Designing a nanobody against a cyanobacterial phosphoribosyltransferase

The target is a phosphoribosyltransferase from Cyanophyceae, possibly a single domain of it. The site is a helical stretch where a tryptophan and aliphatic side chains lie among acidic residues.

Target sequence: MATRFRNRQDAGQQLAARLPSVVEADQPGVVVALPRGGLPLGYEIAKQLNWPLEAWLVRKLGVPGQPELAMGAIALPQVRILNSDIVEDLHISPAQVDWVTALELEELDRRNRRYRHGAPPPNVAGKTVILVDDGVATGATMQVAIATVKAAHPRAIVVAVPVAAPSSLAAIQGQVDAVVCLKIPPTLRSVGQWYDDFEPVPDEVVQHLLKTAPHGPSAPDFTPPQADEPRSPRPD

Starting nanobody: QVQLQESGGGLVQAGGSLRLSCAASGNTDSIRPMGWYRQAPGKEREFVAAITRSGRTVYADSVKGRFTISRDNAKNTVYLQMNSLKPEDTAVYYCASGLPDYWGQGTQVTVSS

Backbone model:
């Protein structure tokens, strides 16, 4: 049998063992996991480094009439990235972009309440970010996550995934400061193929992991990100 | 079934202010986000501003810094405070919600030179 991870916790522990050689644990840092599957791995890394753990909530901005095709992405706190080629080529108006943005902000707020109990958006500015998922097949979700984290002005981005397709890994390596990847199979049909147990992660587990993760060191000298909308408390 | 009703339009001199209101009624559990579009004669309808239930806002570039959108969730009402009005702000202003697929009847705003 090819070597497989037992579960996400096992993969996370193996990733965590590699990360001290890539980052300085006493520097300002944060582990940013893509929910839901990235959270168990991010938790193990956060424990190893004594860094805070955050869920990075992203939404693709779907093309009107073709929602599976992304014209951009958003993340809390009010980060927006547009793919100018798609917007221009498909003649998508600013009005359509802005309304789709409002629609996807509604969905981000629902996820924030579900996972983070409405807490303020995570602050990654000026910190070393370890961006974590349980694997990268096509890389579409990870690309969106990298772009939105960059827009929040971190000090550095390290991607940590147990398994990735070679082409997706190569694309990621050009966009971040470092990559930790444990397995790079020549063909990757699905991420779950590399795990003995790959059951869906329940929302309750995500909430528990976020609550029990370390708090880590503070980094008070960061400049807030500049986005289209002001970063201010909204009515609750 | 959602009904949107605008109010607060009128005539104002350039540099002046107006406040538009949009009250939502009917099956309001499905209305999110809410916002404003406007349409000048001979032009396409354009986005002005939108607000989510939690209060996050999106503005068109042409109105940033001059217009403020807000909402009162208890009244299912959205407001557009329009300051530093210009003649090019002259339009029918429509309340919108959904995809958008719910629209009000519109309220005329006229800004004189």
């Amino acid at each position: 049998m090819a070597t497989r991870f037992r579960n996400r916790q096992d993969a996370g522990q193996q990733l965590a063992a590699r990360l001290p050689s890539v980052v300085e644990a006493d520097q300002p840092g944060v582990v940013v996991a893509l929910p839901r599957g990235g959270l168990p791995l991010g938790y193990e890394i956060a424990k190893q480094l004594n860094w805070p753990l955050e869920a990075w909530l992203v939404r693709k901005l779907g093309v009107p009439g073709q929602p599976e095709l992304a014209m951009g992405a958003i993340a809390l706190p009010q980060v927006r990235i547009l793919n100018s080629d798609i917007v221009e080529d498909l003649h998508i108006s600013p009005a359509q972009v802005d309304w789709v943005t409002a629609l996807e902000l509604e969905e981000l707020d629902r996820r924030n309440r579900r996972y983070r109990h409405g807490a303020p958006p995570p602050n990654v500015a000026g910190k070393t970010v370890i961006l974590v998922d349980d694997g990268v097949a096509t890389g579409a979700t990870m690309q969106v996550a990298i772009a939105t984290v960059k827009a929040a002005h971190p000090r550095a981005i390290v991607v940590a995934v147990p398994v990735a397709a070679p082409s997706s890994l190569a694309a990621i390596q050009g966009q971040v400061d470092a990559v930790v990847c444990l397995k790079i199979p020549p063909t990757l049909r699905s991420v779950g193929q590399w795990y003995d147990d790959f059951e869906p992660v329940p929302d309750e587990v995500v909430q528990h992991l976020l609550k029990t993760a370390p708090h880590g060191p503070s980094a008070p000298d960061f400049t807030p990100p500049q986005a289209d909308e002001p970063r201010s408390p909204r009515p609750d | 079934q959602v009904q949107l009703q605008e109010s607060g339009g009128g005539l104002v001199q350039a540099g002046g202010s107006l406040r538009l209101s949009c009250a939502a009624s009917g099956n309001t559990d499905s209305i999110r986000p809410m916002g404003w579009y406007r349409q000048a004669p001979g032009k396409e309808r354009e986005f002005v501003a939108a607000i989510t239930r939690s209060g996050r806002t999106v503005y068109a570039d042409s109105v940033k810094g001059r217009f403020t959108i807000s909402r009162d969730n208890a009244k299912n009402t959205v407001y557009l405070q329009m300051n530093s009005l210009k003649p090019e702000d002259t339009a029918v202003y429509y309340c919108a919600s959904g995809l958008p697929d719910y629209w009000g009847q519109g309220t005329q705003v006229t800004v004189s030179s």

None of these binders has been made or tested; all structures and binding effects are predictions. Numbering runs sequentially along each chain, without an antibody scheme.

At the start, the binder's CDR1, CDR3 and framework gather around target Trp99, while CDR2 reaches along the helix to target Glu106 and Asp109. Each mutant is made from, and compared with, the best design so far.

Scoring Thr57→Glu suggests poorer binding to the target. This CDR2 threonine only grazes target Glu229, yet with glutamate the binder cannot be placed reliably. Repulsion from an acidic surface is a possible cause.

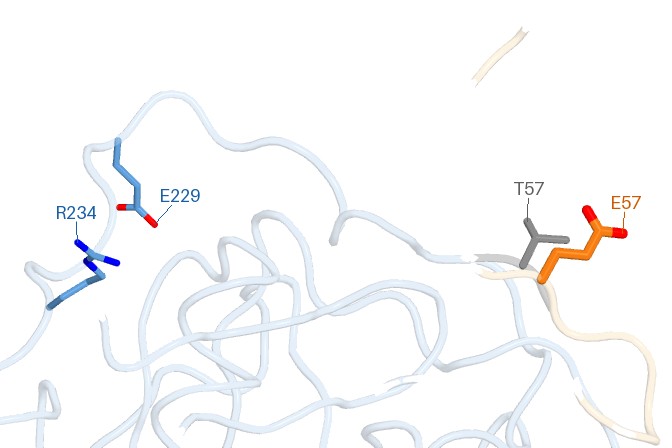
Thr57→Glu near target Glu229 and Arg234, with the old side chain gray, the new one orange and target residues blue. The close-ups each come from a single predicted structure, whose polar contacts are dashed; the text follows the consensus of the predictions, so the two can differ.

Pro33→Val is predicted to destabilize the complex greatly. In CDR1, the proline rests against target Trp99, Ala102, Leu103 and Glu106, and the mutant has no dependable binding geometry. Valine is also nonpolar, so the ring's shape or its restraint of the backbone probably matters.

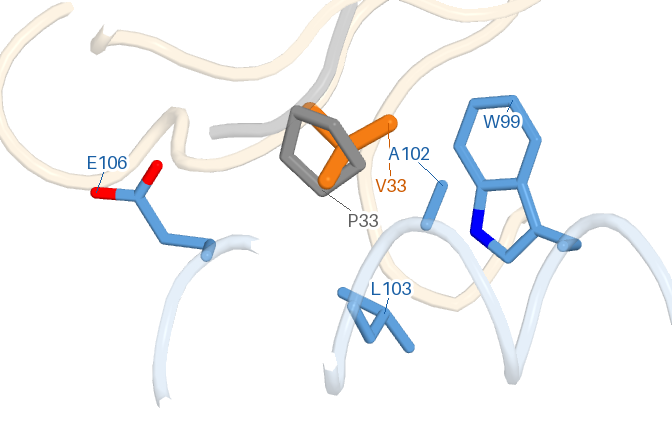
Pro33→Val with target Trp99, Ala102, Leu103 and Glu106.

The modelled affinity of Gly98→Met falls far below that of the best design so far. This CDR3 glycine hydrogen-bonds to target Trp99 through its backbone. With methionine the docking becomes uncertain, perhaps because a side chain crowds that close approach.

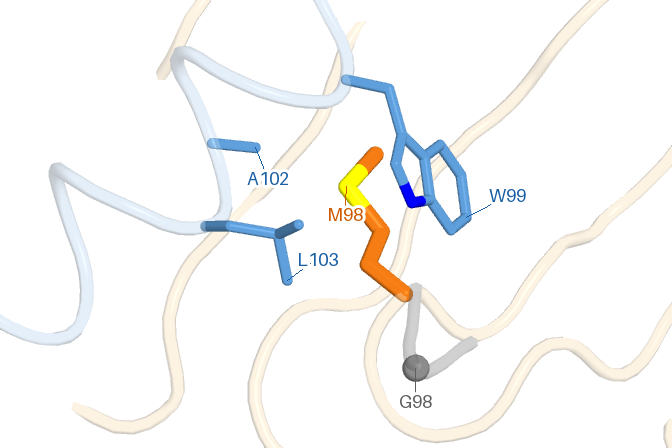
Gly98→Met with target Trp99, Ala102 and Leu103.

In this binder, Val58→Glu sharply reduces predicted binding. The CDR2 valine lies against target Asp98 and Ala102. No trustworthy complex emerges for the mutant, but trading nonpolar packing for a carboxylate beside an aspartate is plausibly costly.

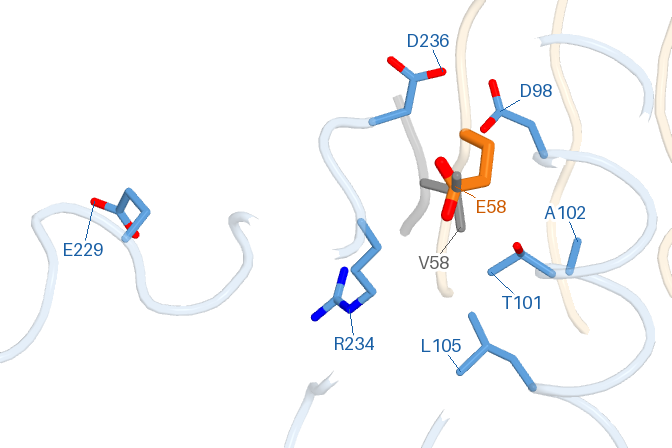
Val58→Glu with target residues including Asp98, Thr101, Ala102 and Leu105.

Scoring Pro100→Asp suggests much poorer binding. The CDR3 proline sits against target Trp99, and the mutant's position is unresolved. A charged aspartate seems a poor substitute for a nonpolar ring beside an indole.

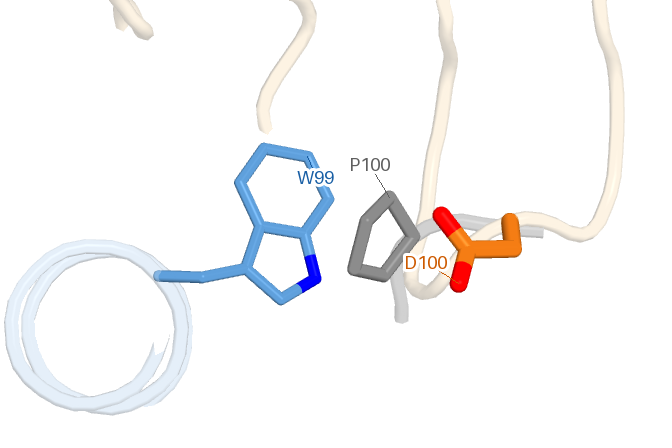
Pro100→Asp beside target Trp99.

The computed outcome of Leu99→Ser is a more stable complex. The CDR3 leucine makes a backbone hydrogen bond to target Trp99, whereas serine only brushes target Trp99 and Leu103, so local contacts do not explain the gain. Elsewhere, binder Arg32 is no longer close to target Arg110, which may ease repulsion. The swap is carried forward.

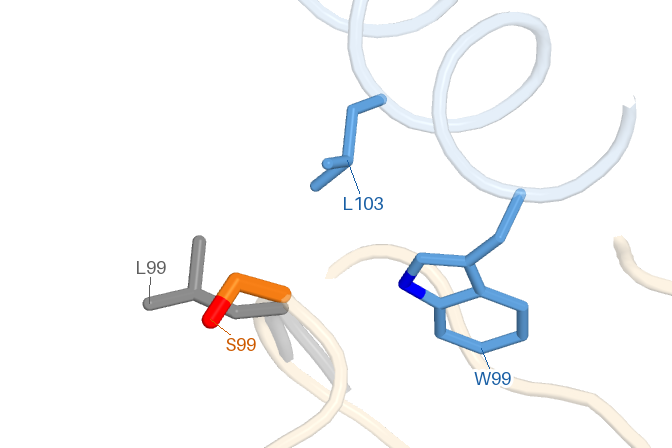
Leu99→Ser with target Trp99 and Leu103.

The predicted affinity conferred by Arg53→Ser exceeds that of the best design so far. This CDR2 position keeps its backbone hydrogen bond to target Glu106 and adds a side-chain bond to the same residue. A short hydroxyl appears better placed for this carboxylate than a long, flexible arginine. This swap is also kept.

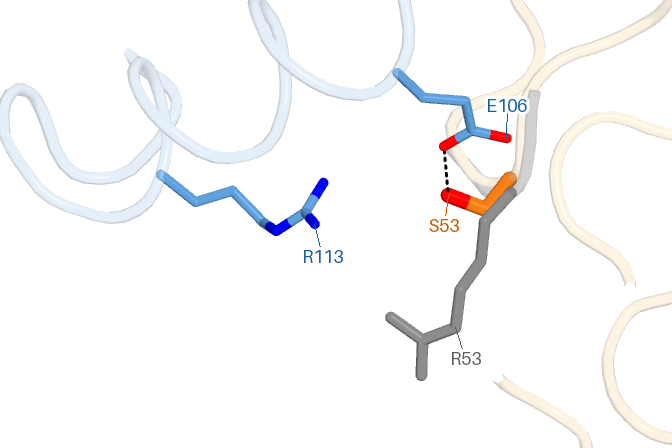
Arg53→Ser with target Glu106 and Arg113.

In this binder, Pro100→Gly is expected to reduce binding severely. Glycine removes the CDR3 ring that meets target Trp99, and no convincing arrangement results. As no charge is added, lost packing or a looser loop is the likelier explanation.

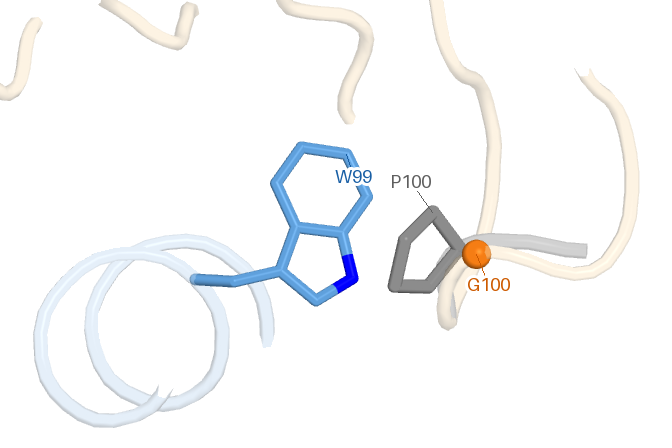
Pro100→Gly beside target Trp99.

Scoring Thr52→Ala points to far poorer binding. The CDR2 threonine contacts target Leu105 and Glu106, while the alanine mutant cannot be docked with confidence. Losing both a hydroxyl and a methyl may leave too little to fit against the helix.

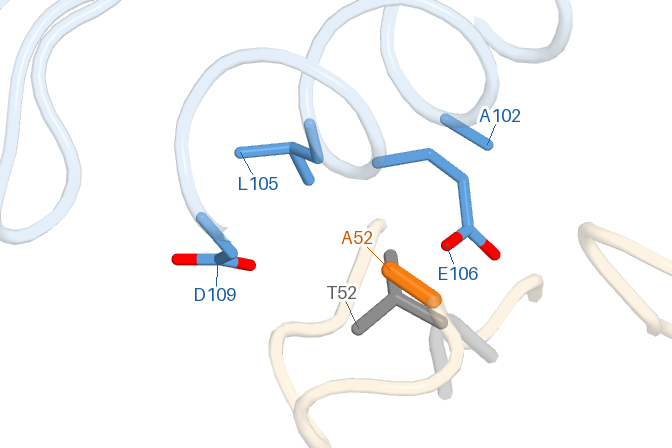
Thr52→Ala with target Ala102, Leu105, Glu106 and Asp109.

Val58→Tyr strongly destabilizes the modelled complex. The CDR2 valine's fit against target Asp98 and Ala102 gives way to an uncertain placement. Since both glutamate and tyrosine fare badly, this spot probably needs a compact nonpolar side chain.

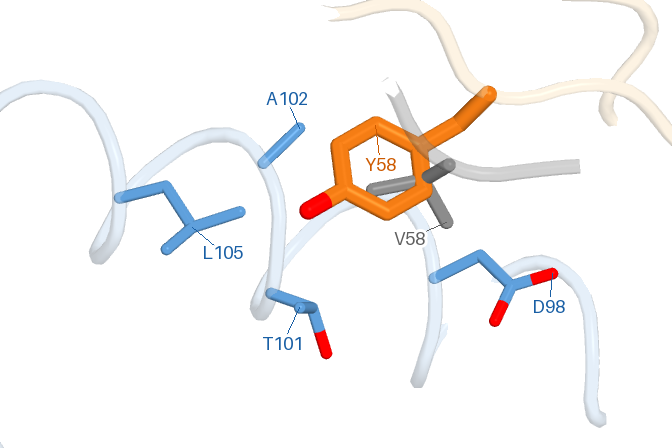
Val58→Tyr with target Asp98, Thr101, Ala102 and Leu105.

The expected affinity with Arg56→Ser surpasses that of the best design so far. The CDR2 arginine lies against target Leu76, Leu105 and Asp109, forming a salt bridge with the last. Serine trades all this for a hydrogen bond to Asp109, and its neighbours adjust. Binder Thr52 gains a hydrogen bond to Asp109, binder Ser54 switches its bond from Asp109 to target Arg113, and binder Val58 now reaches target Thr101. The smaller residue may let the loop settle into a network worth more than the salt bridge. The swap is retained.

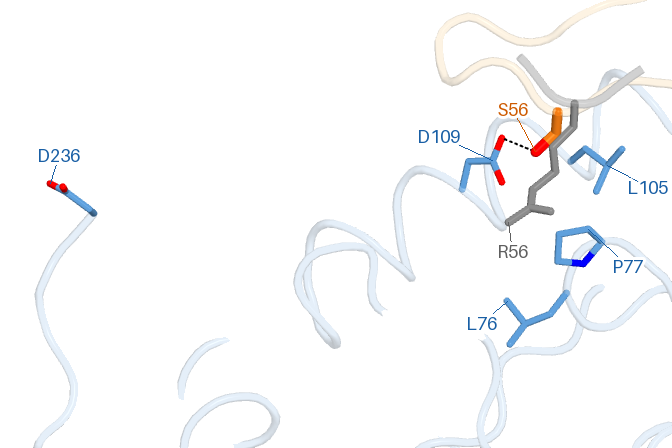
Arg56→Ser with target residues including Leu76, Leu105 and Asp109.

In this binder, Thr52→Ser reduces predicted binding. Serine preserves the hydrogen bond to target Asp109 and the contact with Glu106, but loses target Leu105, which binder Ser56 now touches. Threonine's methyl therefore seems useful, consistent with the larger loss for alanine in an earlier background.

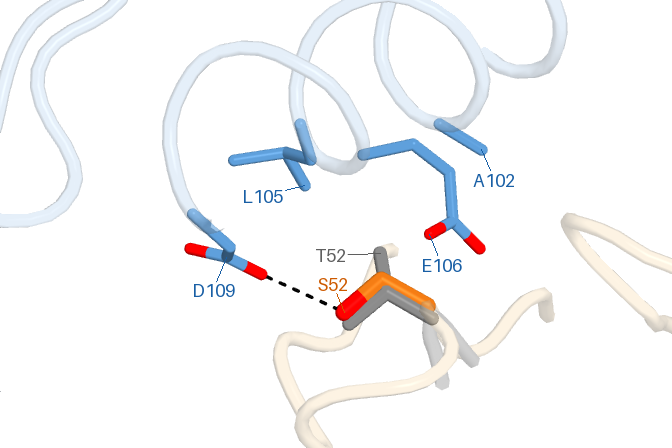
Thr52→Ser with target Ala102, Leu105, Glu106 and Asp109.

Scoring Arg32→Lys suggests essentially unchanged binding. Either CDR1 side chain leans on target Glu106, and lysine comes near the like charge of target Arg110 without evident net cost. Arginine stays.

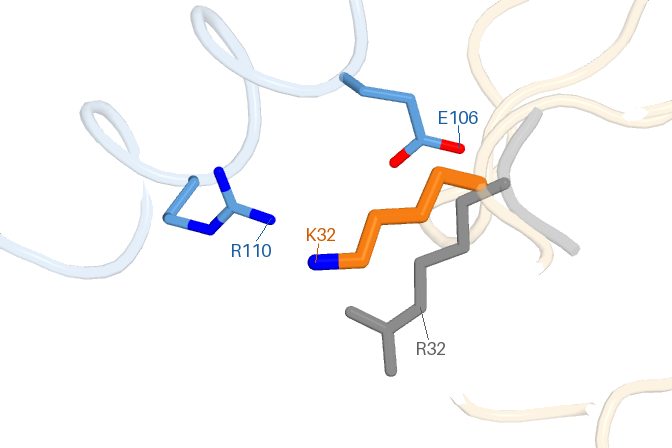
Arg32→Lys with target Glu106 and Arg110.

The predicted outcome of Gly35→Met is a far less stable complex. This CDR1 glycine makes only glancing contact with target Trp99, and the mutant has no well-defined placement. Methionine may fill the space the tryptophan needs.

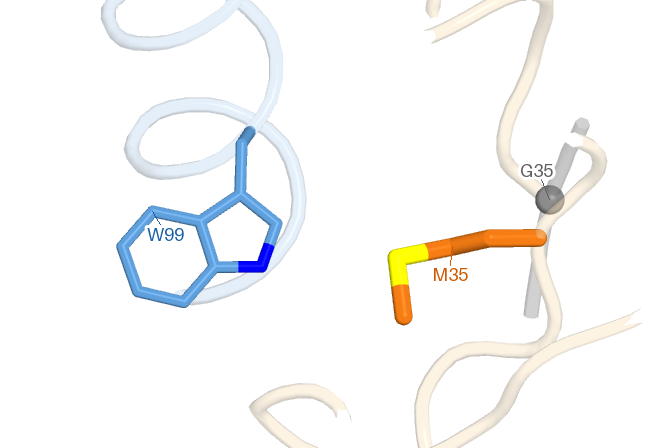
Gly35→Met beside target Trp99.

The computed affinity of Pro100→Tyr trails that of the best design so far by a wide margin. An aromatic ring could in principle replace the CDR3 proline against target Trp99, but no reliable complex appears. Together with aspartate and glycine, this suggests a need for proline's particular shape and stiffness.

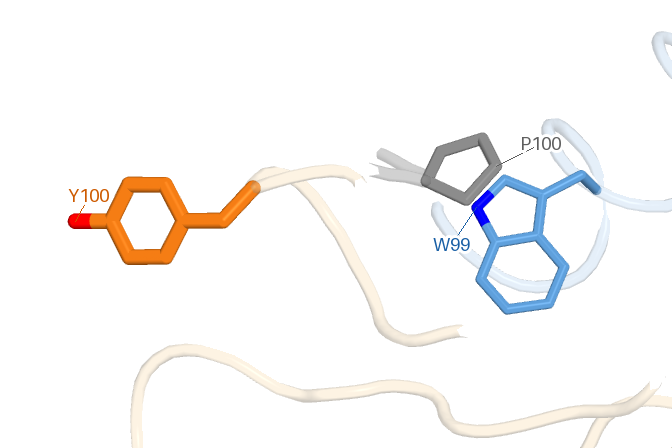
Pro100→Tyr laid onto the earlier design's pose, beside target Trp99.

The best design overall is Arg53→Ser/Arg56→Ser/Leu99→Ser. It is predicted to bind far better than the starting nanobody, with a confidently modelled interface.

Final sequence: QVQLQESGGGLVQAGGSLRLSCAASGNTDSIRPMGWYRQAPGKEREFVAAITSSGSTVYADSVKGRFTISRDNAKNTVYLQMNSLKPEDTAVYYCASGSPDYWGQGTQVTVSS

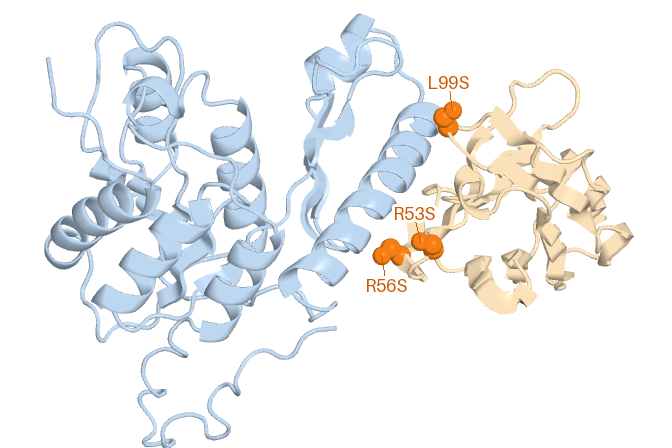
The whole final complex, with the target pale blue, the binder pale orange and the changed side chains as orange spheres.

The predictions favor a binder that fits closely around target Trp99. Binder Pro33, Tyr37, Phe47, Ala50 and Pro100 supply the packing, Gly98 offers a backbone hydrogen bond, and Gly35 apparently leaves room. Along the helix, they favor compact, branched side chains: valine at binder position 58 and threonine at 52.

Near target Glu106, Asp109 and Arg113, the favored partners are the short hydroxyl side chains of binder Thr52, Ser53, Ser54 and Ser56, with serine preferred to arginine at 53 and 56 despite the acidic surface. Binder position 99 does better with serine than leucine, and 32 accepts arginine or lysine. The predictions argue against replacing either interface proline, adding bulk at binder positions 35, 58 or 98, trimming Thr52, or placing acidic residues at 57, 58 or 100.